User: The target is the anaerobic ribonucleoside-triphosphate reductase-activating protein from Bacteroidales.

Target sequence: MEESIIRVIDIVPGTSVDGPGLRTSIYVAGCRHRCAGCHNPQTWDFSQGVEMTVSDIMEVIEENGFNVTLTGGDPLYSLPAITPLVIAVAKAGYTIWLYTGFTYSRLLELPGIEKILPYIEAIVDGPFEADKRDASLHFRGSSNQRIIDVKKSLASGEVVTFEY

Starting nanobody: QVQLQESGGGLVQAGGSLRLSCAASGIIFSRYTGAWYRQTPGKQRERIAIISRRGKAIYVDSVKGRFTISRDDAKNTMYLQMNSLIPEDTAVYYCNLGLVTPGSIYNFWGRGTQVTVSS

Computed backbone of the complex, before any changes:
Amino acid sequence: MEESIIRVIDIVPGTSVDGPGLRTSIYVAGCRHRCAGCHNPQTWDFSQGVEMTVSDIMEVIEENGFNVTLTGGDPLYSLPAITPLVIAVAKAGYTIWLYTGFTYSRLLELPGIEKILPYIEAIVDGPFEADKRDASLHFRGSSNQRIIDVKKSLASGEVVTFEY
Amino acid sequence: QVQLQESGGGLVQAGGSLRLSCAASGIIFSRYTGAWYRQTPGKQRERIAIISRRGKAIYVDSVKGRFTISRDDAKNTMYLQMNSLIPEDTAVYYCNLGLVTPGSIYNFWGRGTQVTVSS
Repeated sequence: MEESIIRVIDIVPGTSVDGPGLRTSIYVAGCRHRCAGCHNPQTWDFSQGVEMTVSDIMEVIEENGFNVTLTGGDPLYSLPAITPLVIAVAKAGYTIWLYTGFTYSRLLELPGIEKILPYIEAIVDGPFEADKRDASLHFRGSSNQRIIDVKKSLASGEVVTFEY
Repeated sequence: QVQLQESGGGLVQAGGSLRLSCAASGIIFSRYTGAWYRQTPGKQRERIAIISRRGKAIYVDSVKGRFTISRDDAKNTMYLQMNSLIPEDTAVYYCNLGLVTPGSIYNFWGRGTQVTVSS
């Protein structure tokens, strides 16, 4: 397992709001989107939280035993650091959901994104937009956000979404 | 009360060695990720080494091969062995222990110990 260092602001075991079933949600520090009305503005600061190794994060995940959601600020601002974690989580047999303020078309242009996409089941893309808030949406805060079926989207070359 | 105490700093000639210790009290040391940081005046504190709870270490390039971080969980103590010291290693060195639990972050720092490397 390749090691890296990730600045983590929270690990929430057994949450039902960040993807299907119970999930371990890992909150990664840092975000440059700065959405108005953001649910987690405390996560924007890249200096918040504590530094953890991938090994230590994996021990928490395996103690909890749930599938994994990466969220927080925006994990894709730490793409090199989270790549070993994504691979380790997938190789341990857990599914992965990822929350990002990047739209799918923009995140495909990020250097190194191809290293993690095959391991991610779903991406919830797009920034939170307070004027589009809709409490009836599953796993999303605002109607502009999508739940991308990554496998089908890669296979088809078009954006395919999950229906929730 | 949680306390971290660094020791082992001081003045050393270039090419020499020092071993820093960080003794922790008031915590269960084995639960924490450990790290050493250093700071020169006017610069931001820099993490130079980190060690997982299982003893895996990562180093910044400037210290790789010269510095070794280690931990002794039975003694609640973390170490930094510093070999082949150069004047650029002159700084205040801080130990750090970090732990994330559900809803809580524990981030403890030592007071720092001065290391001065003379040419």

Reply: Every structure and outcome here is predicted, and none rests on measurement.

User: Numbering each chain sequentially, what does R54H in the binder's CDR2 do?

Reply: R54 lies against target E59 and forms a salt bridge with it. With histidine, computed binding goes up, and this variant becomes the parent sequence. H54 hydrogen-bonds to E59, so a neutral partner may suffice there. Elsewhere, binder T33 and P102 gain contacts while G103 and I105 lose some, leaving the cause uncertain.

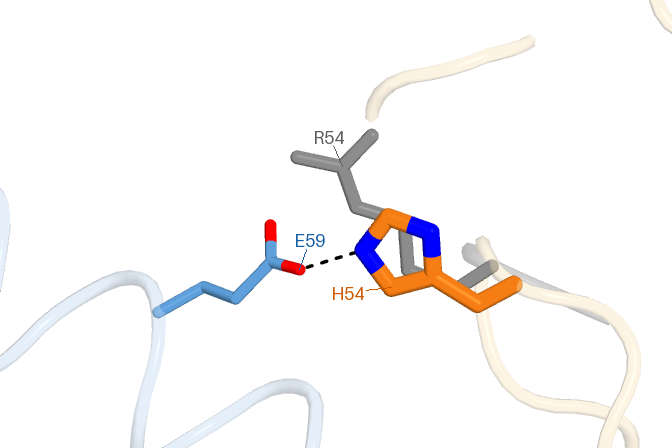
R54H beside target E59, with the old side chain gray, the new one orange and target residues blue. Each close-up shows one of several predicted models, with close polar atoms joined by dashes; a bond that most other predictions lack is treated as absent in the text.

User: What about K56Q+L99R?

Reply: K56 in CDR2 rests on target E3, and L99 in CDR3 grazes target V50 and M52. The variant outperforms in silico and becomes the parent sequence. Q56 stays on E3, while R99 forms a salt bridge with target E63. Arginine plausibly suits that acidic helix, though neither substitution is tested alone.

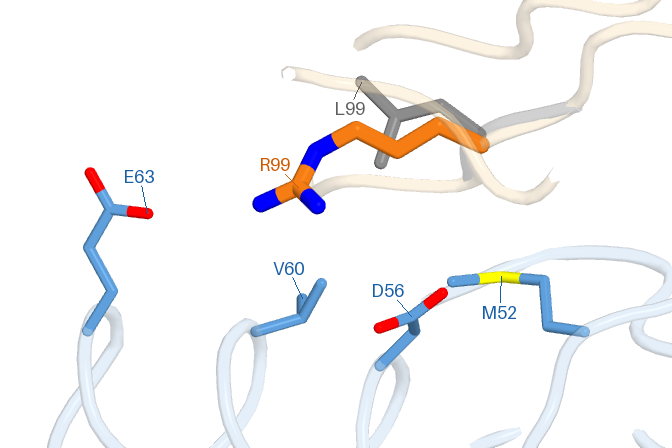
L99R with target M52, D56, V60 and E63.

User: And R53A?

Reply: R53 in CDR2 pairs with target E59, leans on target D56 and hydrogen-bonds to it through the backbone. Computed binding is about unchanged, so the parent sequence stays. A53 keeps the backbone bond. Binder H54 loses its bond to E59, but binder R31 gains a salt bridge to target E63, perhaps compensating.

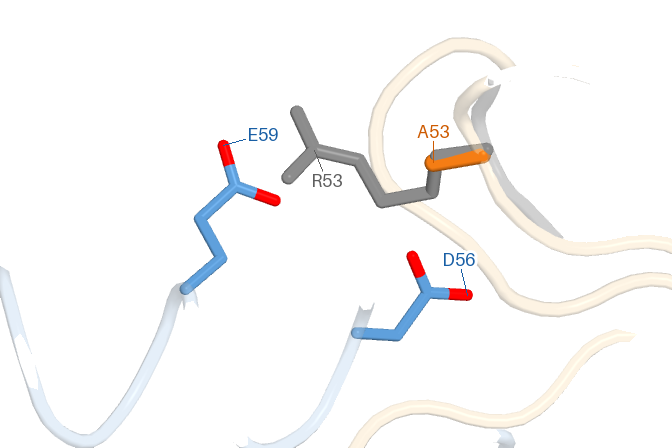
R53A with target D56 and E59.

User: How does R53A+P102S fare?

Reply: Besides R53, this replaces P102 in CDR3, which touches target I11, P13 and N64. The variant comes out roughly level and is not kept. S102 retains P13 and hydrogen-bonds to N64, possibly offsetting the lost I11 contact. Binder R31 again reaches target E63.

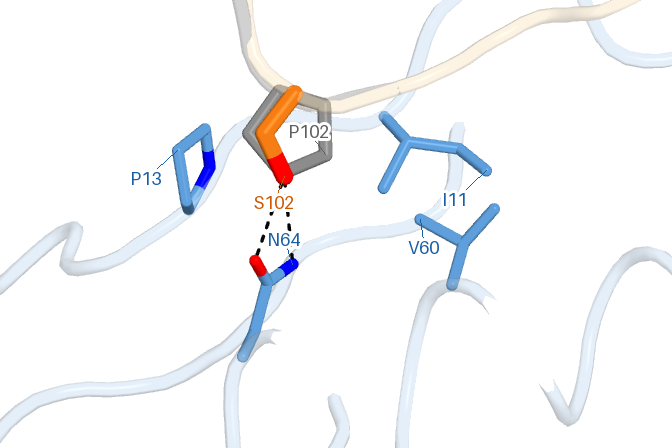
P102S with target I11, P13, V60 and N64.

User: What happens with Y32F+R53A+H54R+G103L?

Reply: Y32 in CDR1 has no lasting contact, R53 engages target D56 and E59, H54 hydrogen-bonds to E59, and G103 in CDR3 brushes target I11. The predicted effect is positive, making this the parent sequence. F32 and R54 only skim D56, A53 keeps the backbone bond, and L103 finds no steady partner. Binder R31 pairs with target E63, but it also does so in the level variants, so the contacts do not explain the gain.

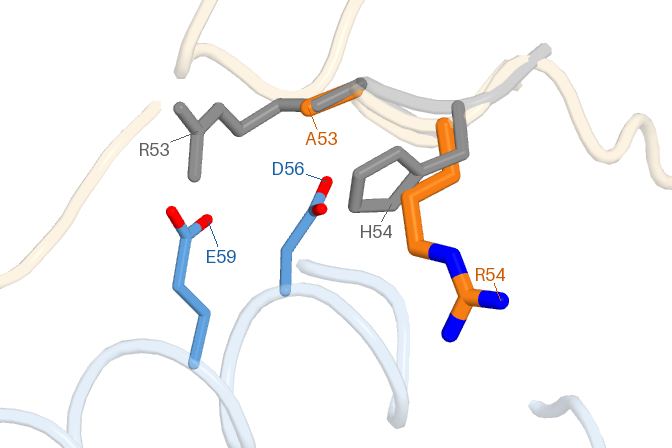
R53A+H54R with target D56 and E59.

User: And V100I+P102R, in CDR3?

Reply: V100 nestles among target V8, D10, I11, V50 and M52, while P102 sits on target I11 and P13. Computed binding goes down sharply. I100 keeps the same neighbors, and R102 loses I11. The larger isoleucine may crowd its site, but this variant cannot separate the effects.

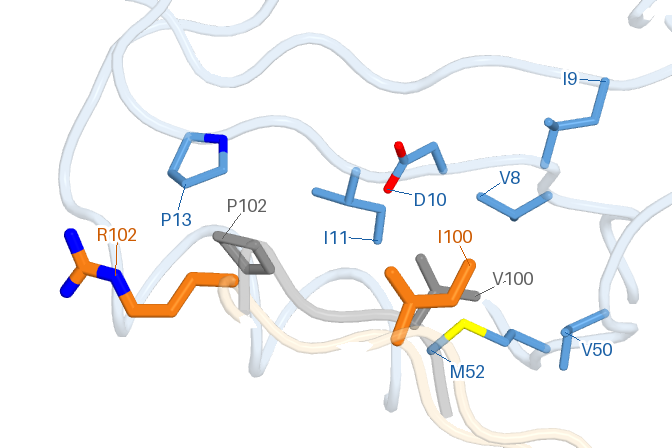
V100I+P102R with target V8, D10, I11, P13, V50 and M52.

User: What does P102R do alone?

Reply: The proline again starts on target I11 and P13. This variant is inferior by the score, though less severely. R102 touches only P13, suggesting that proline better suits this nonpolar spot. The comparison also implies that V100I adds to the pair's loss.

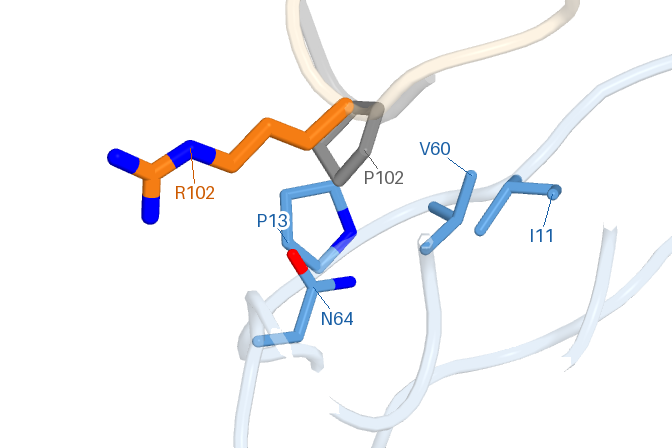
P102R with target I11, P13, V60 and N64.

User: How about T33I+S52Y?

Reply: T33 in CDR1 touches target M52 and hydrogen-bonds to target D56, while S52 in CDR2 meets target T53. The variant comes out far behind in the prediction, with no reliable placement on the target. Isoleucine lacks threonine's hydroxyl and tyrosine is much bulkier than serine, so either could be responsible.

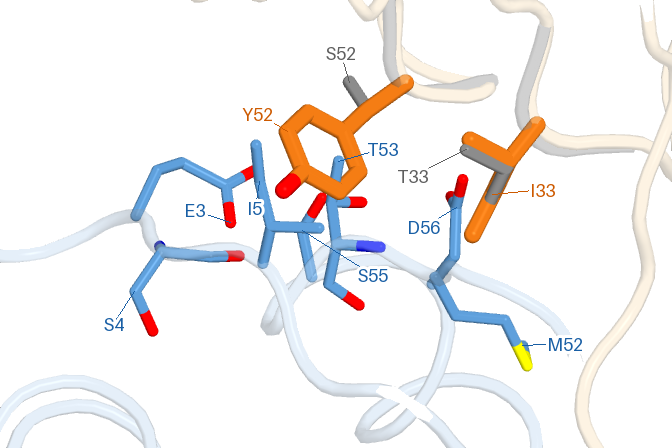
T33I+S52Y overlaid on the parent pose, near target M52, T53 and D56.

User: And F32Y+T33N+I50L+S52Y?

Reply: F32 grazes target D56, T33 and S52 have the contacts just described, and I50 in CDR2 lies on target I5, E51 and T53. The predicted effect is strongly negative, and the binding geometry is uncertain. The recurrence of S52Y makes crowding a suspect, but both variants also replace T33.

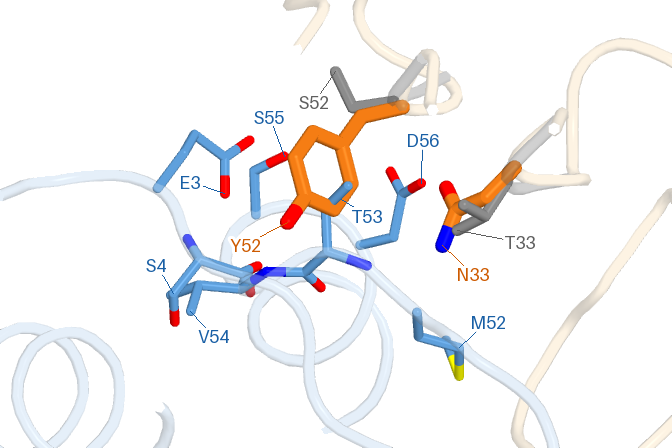
T33N+S52Y overlaid on the parent pose, near target M52, T53 and D56.

User: What does R31W do?

Reply: R31 in CDR1 now forms salt bridges with target E59 and E63. Tryptophan underperforms in silico. W31 makes no persistent contact, so the loss probably reflects the missing charge pairing.

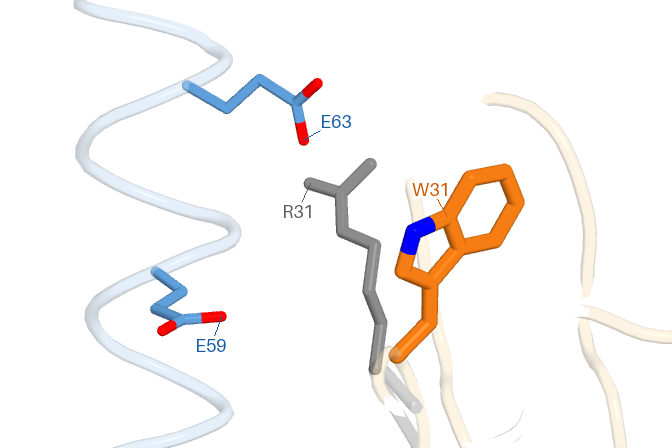
R31W with target E59 and E63.

User: What about R54I+R99F+V100I+T101I?

Reply: R54 skims target D56, R99 pairs with target E59 and E63, V100 occupies the patch around target V8, and T101 in CDR3 brushes target I11 and V60. Computed binding goes down steeply, and no dependable complex emerges. Removing positive charge near the acidic helix and enlarging V100 could both contribute.

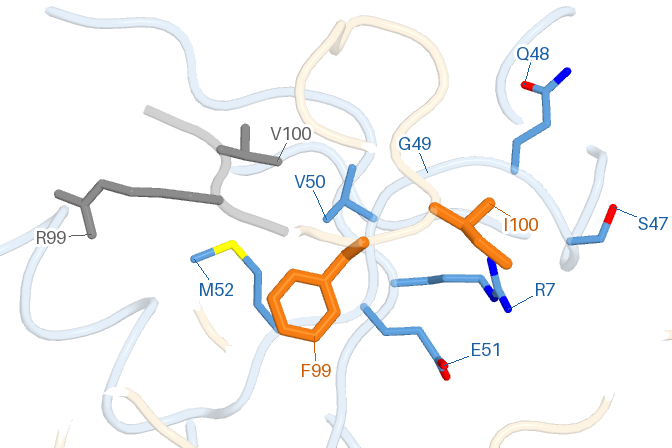
R99F+V100I overlaid on the parent pose, near target R7, V50, E51 and M52.

User: And T33D+S52V?

Reply: T33 contacts target M52 and D56, and S52 adjoins target T53. The variant is far inferior by the score and cannot be placed with confidence. Aspartate may repel D56, and branched valine may fit poorly where serine sat.

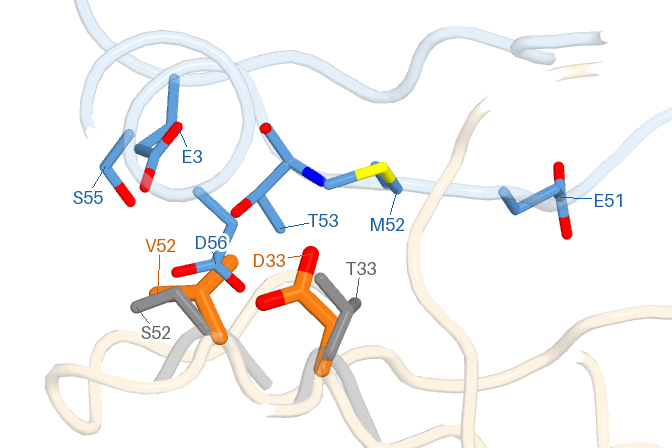
T33D+S52V overlaid on the parent pose, near target M52, T53 and D56.

User: How does V100N fare?

Reply: V100 touches target V8, D10, I11, V50 and M52. Asparagine comes out behind in the prediction. It hydrogen-bonds to the target backbone at V8, I9 and I11 but loses V50 and M52. Those bonds probably fail to repay the lost nonpolar contact and the cost of stripping water from an amide.

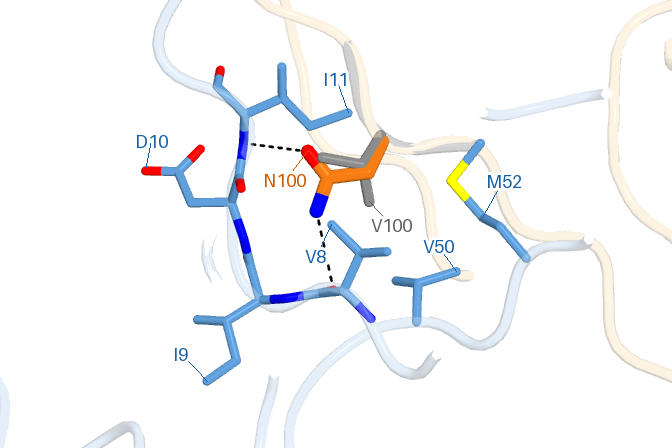
V100N with target V8, I9, D10, I11, V50 and M52.

User: What happens with R99P+V100T?

Reply: R99 bridges to target E59 and E63, and V100 fills that largely nonpolar patch. The variant underperforms heavily in silico, with no trustworthy arrangement to inspect. Proline removes the charge and may distort CDR3, while threonine puts a hydroxyl where a methyl seems preferred.

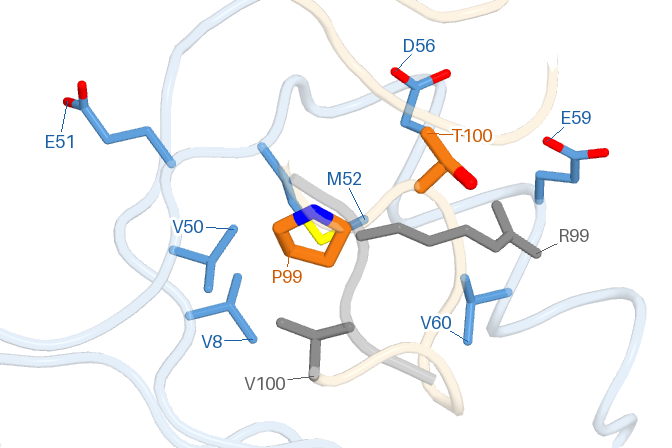
R99P+V100T overlaid on the parent pose, near target V8, V50, M52 and E59.

User: And A53V?

Reply: A53 makes only its backbone hydrogen bond to target D56. The predicted effect is negative. V53 keeps the bond and adds contact with D56, so the contacts offer no clear explanation. Since arginine and alanine perform alike here, branching near the backbone is a likelier problem than size.

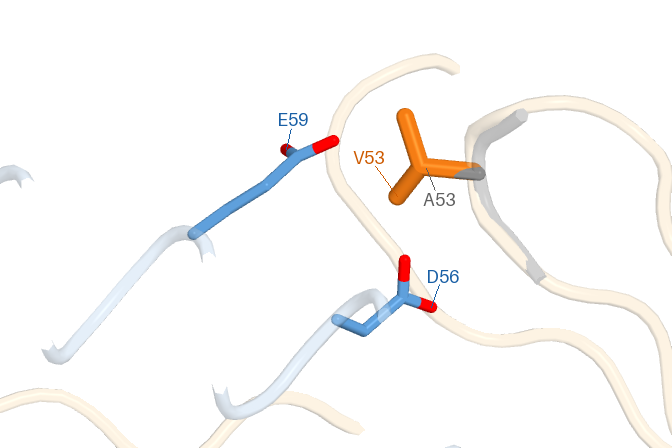
A53V with target D56 and E59.

User: What about R31S+F32L+A53M+I58F?

Reply: R31 pairs with target E59 and E63, F32 and A53 meet target D56, and I58 in CDR2 lies along target E3, S4 and I5. Computed binding goes down greatly, leaving the interface unresolved. Losing R31 plausibly contributes, as with R31W, but the other substitutions may too.

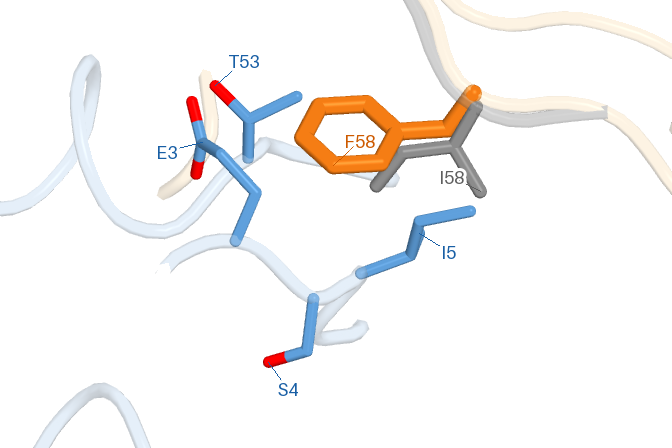
I58F overlaid on the parent pose, near target E3, S4, I5 and T53.

User: What does Q56N do?

Reply: Q56 in CDR2 rests against target E3. The prediction is essentially a tie, and the parent sequence stays. N56 keeps that contact and adds a hydrogen bond to E3, which may be worth little in competition with water.

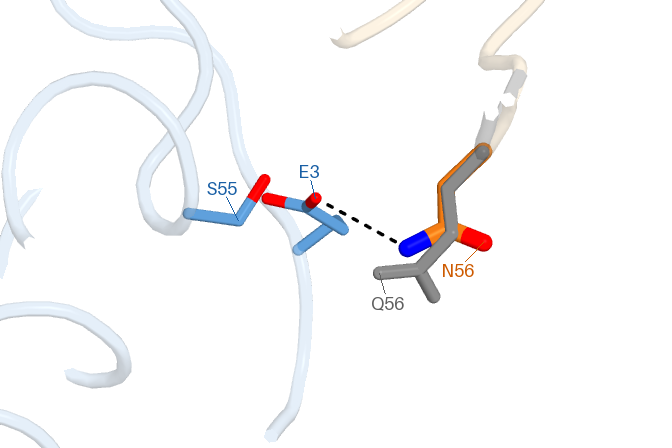
Q56N with target E3 and S55.

User: Which design is best overall?

Reply: The best carries Y32F+R53A+K56Q+L99R+G103L, with position 54 back to arginine. It comes out far ahead of the start in the prediction, and its interface is confidently modelled.

Final sequence: QVQLQESGGGLVQAGGSLRLSCAASGIIFSRFTGAWYRQTPGKQRERIAIISARGQAIYVDSVKGRFTISRDDAKNTMYLQMNSLIPEDTAVYYCNLGRVTPLSIYNFWGRGTQVTVSS

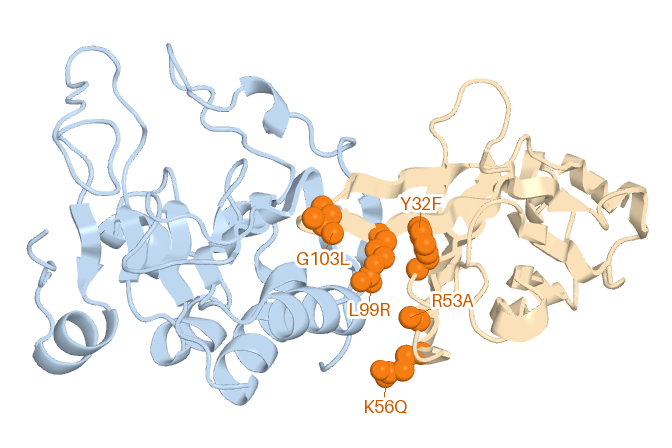
The whole final complex, with the target pale blue, the binder pale orange and side chains that differ from the start as orange spheres.

User: What does this target want from a binder?

Reply: The predictions favor arginines at binder positions 31 and 99, facing target E59 and E63. They also favor compact nonpolar residues in CDR3: valine at 100, among target V8, I11, V50 and M52, and proline at 102, where serine is tolerated alongside R53A.

The preferred designs retain small, hydroxyl-bearing T33 and S52 near target D56 and T53, and aliphatic I50 and I58 on target I5, although these positions change only in combinations. Framework Y37 and R47 provide polar partners for target E51 and are never varied. Binder position 53 bonds through its backbone and accepts alanine or arginine, while 56 accepts glutamine or asparagine.

The predictions argue against removing the arginines at 31 and 99, replacing T33 while enlarging S52, putting valine at 53 or arginine at 102, and making position 100 polar or, probably, larger.